A binder at this site faces a mixed chemical problem. The target, a YD repeat-containing protein from Prevotellaceae, presents β-strands whose exposed backbone needs hydrogen-bond partners, and whose greasy methionines, leucines and valines lie among charged side chains. Every structure and outcome here comes from prediction, and nothing has been measured.

Target sequence: MESIITAATVLTMYFNAINSNDANYMYNGDMEDGVVNKIEVYAQNADQQMTQKMEYRYEYDEQGRLSNKEMLSWDEAKKMWKKSTRLSYKYYKNGYNVEVSQWNDEKQAYDLPSEVTLYRQVAPTLTSVKTYKMNETQDNMYLSSRMMVMESLDSHLLATNN

Starting minibinder, 90 residues: MEILDIKGKPSIVLFSYDEEEGKWETVSIIVEGVDIIPNLSEDQKLKLVKRNFGLDEDELQELLNKYDELTEESDEDYIRRVMNGEPPEE

The binder's first strand pairs with the target backbone from Arg146 to Ser152, while its second helix lies across the neighbouring strands. Each variant edits the best binder so far, the incumbent, and is compared with it.

The first variant changes phenylalanine 15 to leucine, lysine 47 to glutamate and arginine 51 to leucine. It ranks lower. In the first strand, Leu15 still meets target Met148 and Met150, and in the first helix Glu47 and Leu51 newly reach target Leu158 and His156. However, binder Glu19 and Asp75 lose salt bridges to target Arg146 and Arg120. Those losses may outweigh the gains, though no single edit can be blamed.

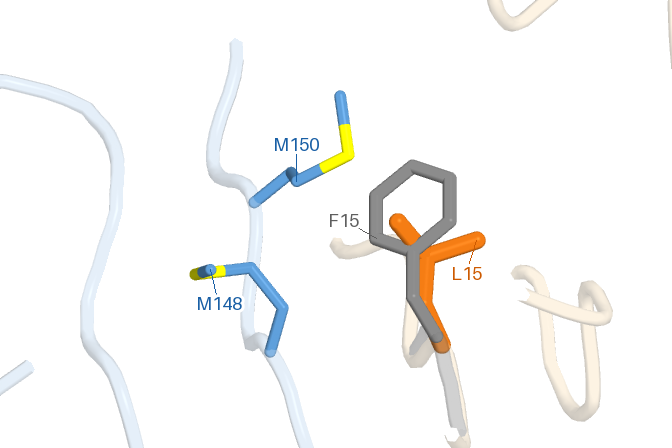
Phenylalanine 15 to leucine, with the old side chain gray, the new one orange, and target Met148 and Met150 blue. The close-ups each come from a single predicted structure, whose polar contacts are dashed; only those that persist from model to model count as bonds in the text.

Changing leucine 14 to methionine, glutamate 19 to aspartate and glutamate 76 to aspartate leaves the ranking level. The binder shifts, but Met14 still lies against target Met147 and Val149, and the shorter Asp19 still pairs with target Arg146. Asp76 adds a hydrogen bond to target Tyr132, with no net benefit.

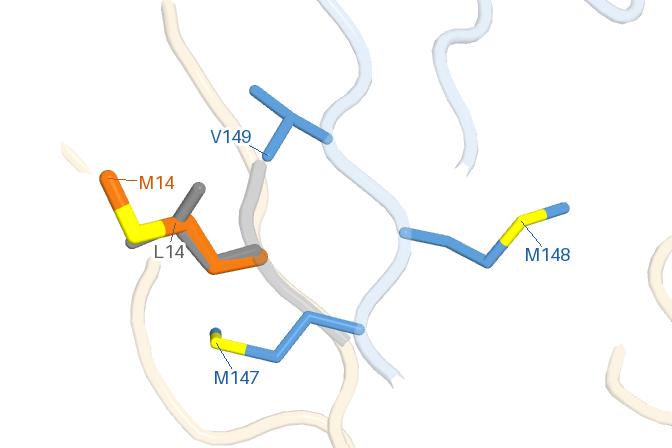
Leucine 14 to methionine, with target Met147, Met148 and Val149.

Serine 11 to threonine comes out ahead in the prediction. This first-strand residue keeps its hydrogen bonds to target Ser152. Elsewhere, binder Leu60 and Leu63 reach target Met148 and Ala123, while binder Phe15 leaves target Met150. Threonine's branched side chain favors an extended backbone, so it may steady the paired strand. The incumbent now carries Thr11.

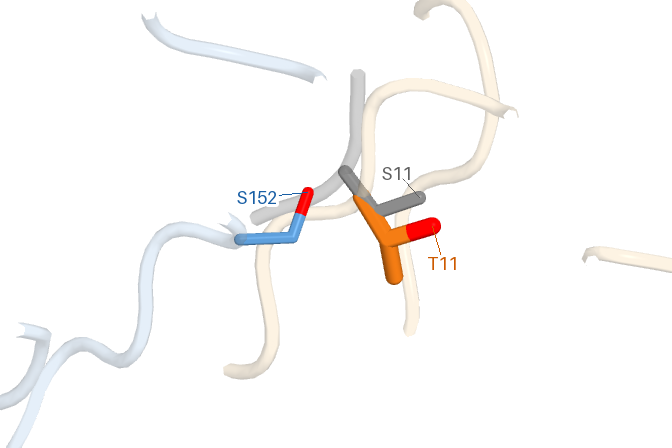
Serine 11 to threonine, with target Ser152.

A variant combining phenylalanine 15 to isoleucine, tyrosine 17 to glutamine and tryptophan 24 to tyrosine ranks far lower. Binder positions 15 and 17 lose their backbone hydrogen bonds to target Met148 and Arg146, and the binder shifts. Tyr24 hydrogen-bonds to target Arg146 but leaves Met148, and binder Glu19 loses its salt bridge. Disrupted strand pairing is the likely cause, although the edits' shares cannot be separated.

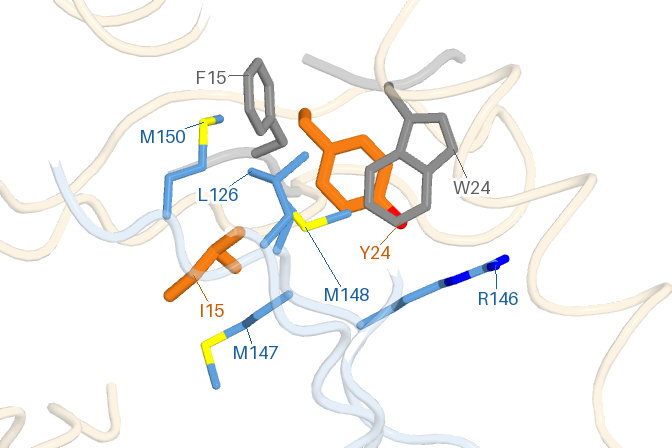
Tryptophan 24 to tyrosine and phenylalanine 15 to isoleucine, with target Leu126, Arg146, Met147, Met148 and Met150.

Tryptophan 24 to phenylalanine roughly ties with the incumbent. From the second strand, tryptophan spans target Arg146, Met147 and Met148, whereas the smaller ring covers only Met148. The binder resettles, and new contacts, such as its Tyr67 against target Ala123 and Leu126, may offset the losses.

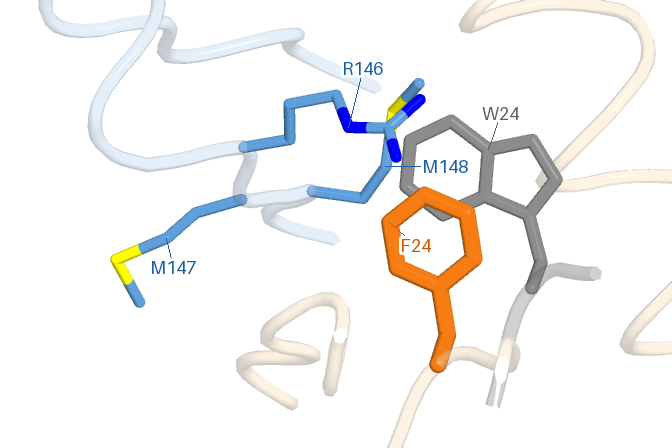
Tryptophan 24 to phenylalanine, with target Arg146, Met147 and Met148.

In the second helix, threonine 71 to leucine, glutamate 72 to lysine and valine 82 to leucine together rank higher. Where Thr71 made no lasting contact, Leu71 rests against target Arg120 and Val122. Lys72 only grazes target Lys130, and Leu82 keeps valine's contact with target Pro113. Leucine suits both valine and the hydrocarbon stem of arginine, a plausible source of the gain, but no edit is tested alone. All three join Thr11 in the incumbent.

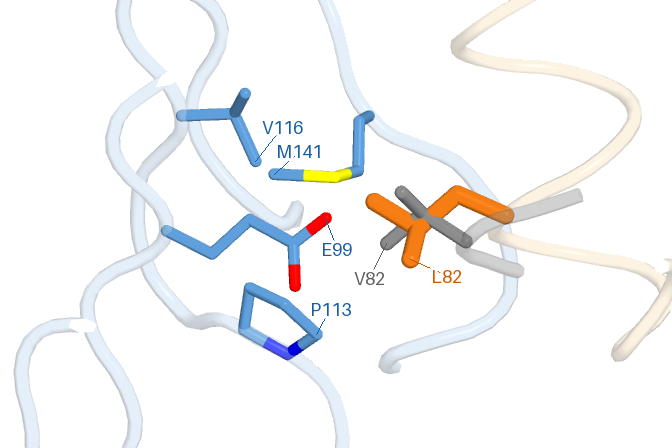
Valine 82 to leucine, with target Glu99, Pro113, Val116 and Met141.

With leucine 14 to isoleucine, threonine 26 to isoleucine and aspartate 75 to serine, the ranking hardly moves. Ile14 only brushes the target strand, and binder position 26 stays off the interface. Ser75 trades contact with target Leu118 and a salt bridge to target Lys130 for contact with target Tyr132.

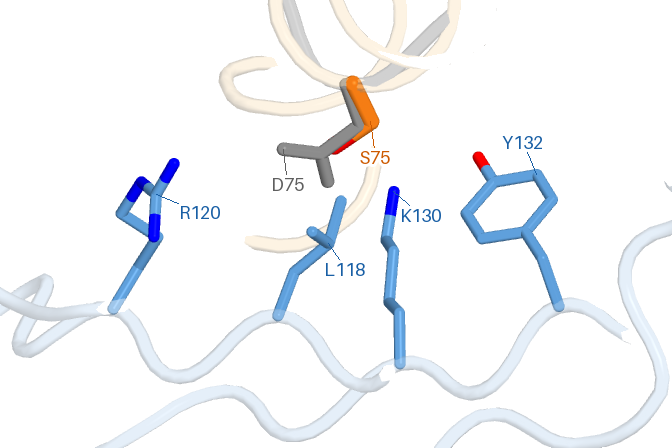
Aspartate 75 to serine, with target Leu118, Arg120, Lys130 and Tyr132.

On its own, aspartate 75 to serine also comes out even. The same trade occurs, while binder Asp68 gains a backbone hydrogen bond with target Lys130 and binder Ile79 meets target Met141. Neighbours along the helix may compensate for the missing salt bridge.

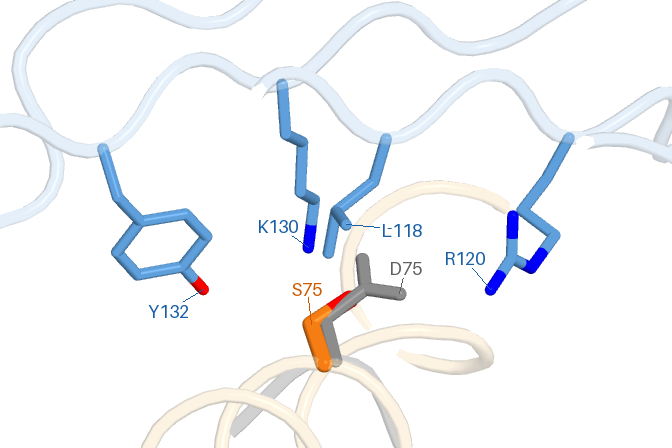
Aspartate 75 to serine, beside target Leu118, Arg120, Lys130 and Tyr132.

Leucine 14 to isoleucine alone makes no clear difference. Ile14 keeps target Met147 but gives up Val149, and binder Ser16 now touches that methionine too. The position seems to accept several hydrophobic shapes.

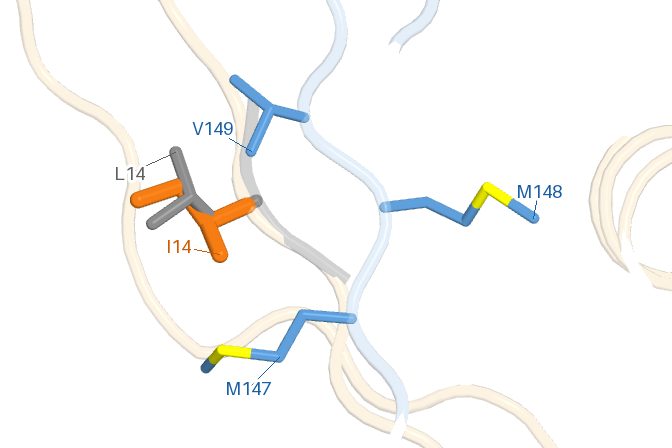
Leucine 14 to isoleucine, with target Met147, Met148 and Val149.

Tried on the present incumbent, tryptophan 24 to phenylalanine again ranks level. The ring loses target Arg146 and Met147 but holds Met148, suggesting that tryptophan's extra breadth is dispensable.

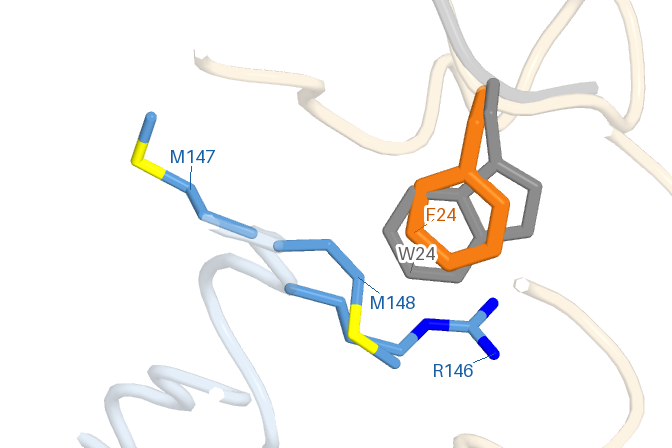
Tryptophan 24 to phenylalanine, beside target Arg146, Met147 and Met148.

Combining isoleucine 12 to threonine, tryptophan 24 to phenylalanine and aspartate 75 to serine gives another near tie. Thr12 leans on target Glu151, which isoleucine only skimmed. Phe24 and Ser75 behave as before, so these smaller side chains appear tolerable together.

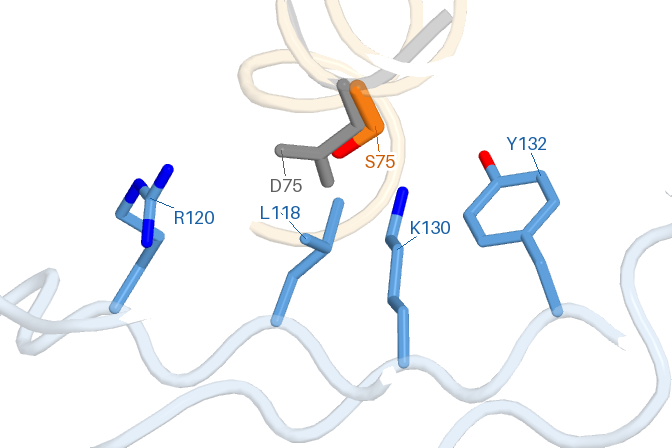
Aspartate 75 to serine, near target Leu118, Arg120, Lys130 and Tyr132.

By itself, isoleucine 12 to threonine comes out neither ahead nor behind. The closer contact with target Glu151 recurs, showing that an added contact need not improve a prediction.

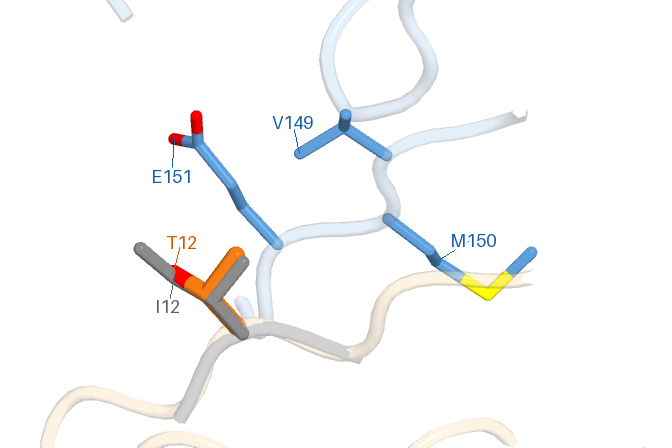
Isoleucine 12 to threonine, with target Val149, Met150 and Glu151.

The next variant changes aspartate 5 to asparagine, asparagine 52 to leucine and tyrosine 67 to phenylalanine, and ranks about the same. Asn5 loses faint contacts with the target's tail, and Leu52 leaves target Leu157. Phe67 still covers target Val122 and Leu126, so that packing apparently needs no hydroxyl.

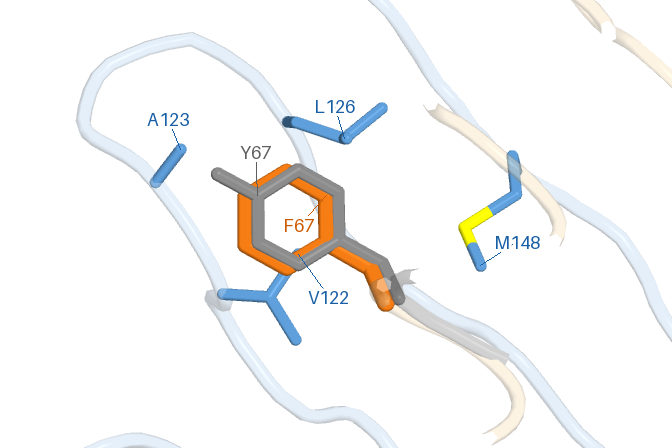
Tyrosine 67 to phenylalanine, with target Val122, Ala123, Leu126 and Met148.

Serine 16 to alanine, glutamate 19 to methionine and phenylalanine 53 to leucine together come out behind. Ala16, like serine, is marginal to the interface. Met19 touches target Arg146 and bonds to its backbone but cannot form glutamate's salt bridge. In the first helix, Leu53 keeps target Met150 while losing Glu151 and Ser152. The missing charge, the missing ring or both could be responsible.

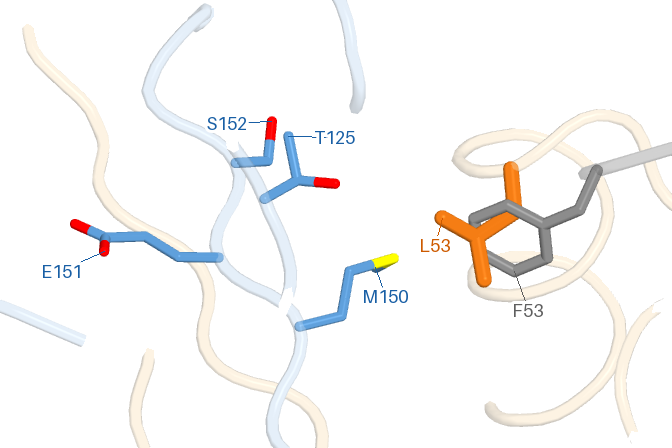
Phenylalanine 53 to leucine, with target Thr125, Met150, Glu151 and Ser152.

The ranking holds steady under leucine 60 to valine. This second-helix leucine only grazes target Met150, and the shorter valine falls out of reach as binder Leu55 takes up the contact.

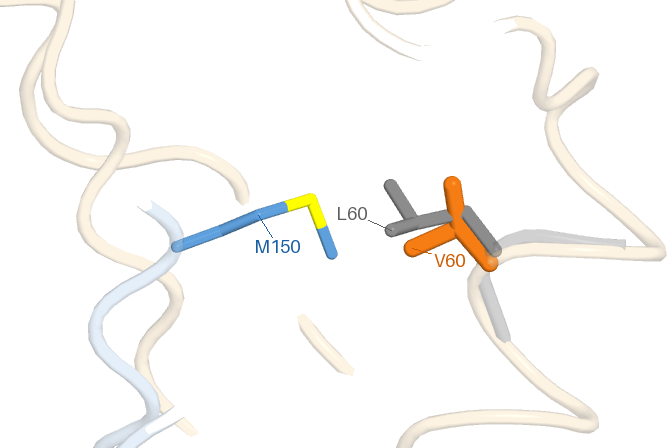
Leucine 60 to valine, with target Met150.

Methionine 1 to valine ranks alongside the incumbent. At this end of the binder, neither side chain holds a contact with the target.

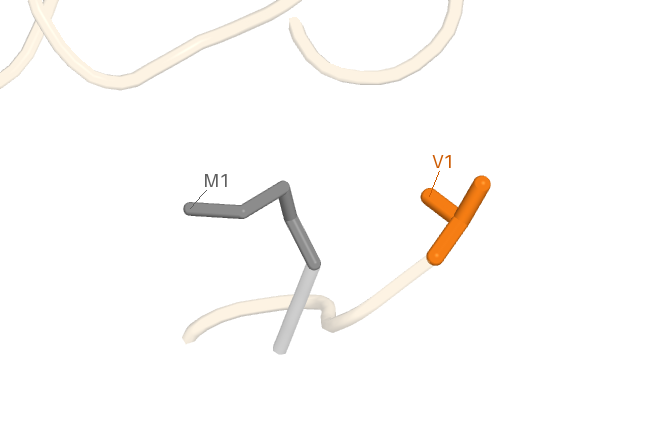
Methionine 1 to valine, with no target residue near enough to draw.

Changing leucine 14 to isoleucine, lysine 47 to methionine and tyrosine 67 to histidine leaves the prediction essentially unchanged. Ile14 this time keeps target Val149 rather than Met147, and binder Met47, like lysine, stays clear. His67 still lies on target Val122 and Leu126, suggesting that a smaller, more polar ring can serve.

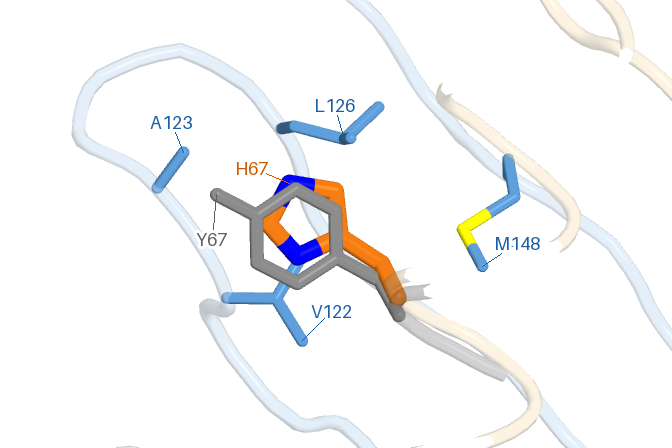
Tyrosine 67 to histidine, with target Val122, Ala123, Leu126 and Met148.

The best design overall carries serine 11 to threonine, threonine 71 to leucine, glutamate 72 to lysine and valine 82 to leucine. It ranks higher than the start, and its interface is predicted with confidence.

Final sequence: MEILDIKGKPTIVLFSYDEEEGKWETVSIIVEGVDIIPNLSEDQKLKLVKRNFGLDEDELQELLNKYDELLKESDEDYIRRLMNGEPPEE

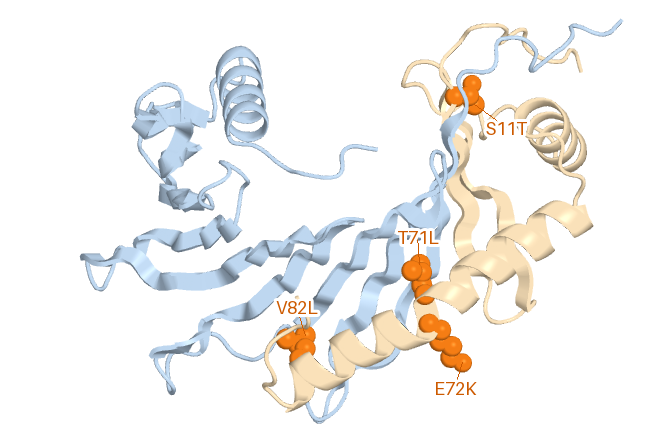
The final complex, with the target pale blue, the binder pale orange and side chains that differ from the start as orange spheres.

The predictions favor a binder whose positions 11, 13, 15 and 17 pair backbone to backbone with target Ser152, Met150, Met148 and Arg146. Threonine is preferred to serine at 11, and leucine, isoleucine or methionine serves at 14. Around this strand, the best design keeps aromatic rings at 15, 17, 24 and 53, with phenylalanine sufficient at 24, and an acid at 19 facing target Arg146.

Along the binder's second helix, the predictions favor Leu71, Lys72 and Leu82 as a set, with the leucines against target Arg120, Val122 and Pro113. Several rings fit at 67, and the charge at 75 is optional. Binder Leu64, Asp68, Tyr78, Ile79 and Met83 also carry the modelled interface, though no variant tests them. The combinations to avoid are those that replace the rings at 15, 17 or 53 and lose the salt bridge to target Arg146, above all when the strand pairing opens too.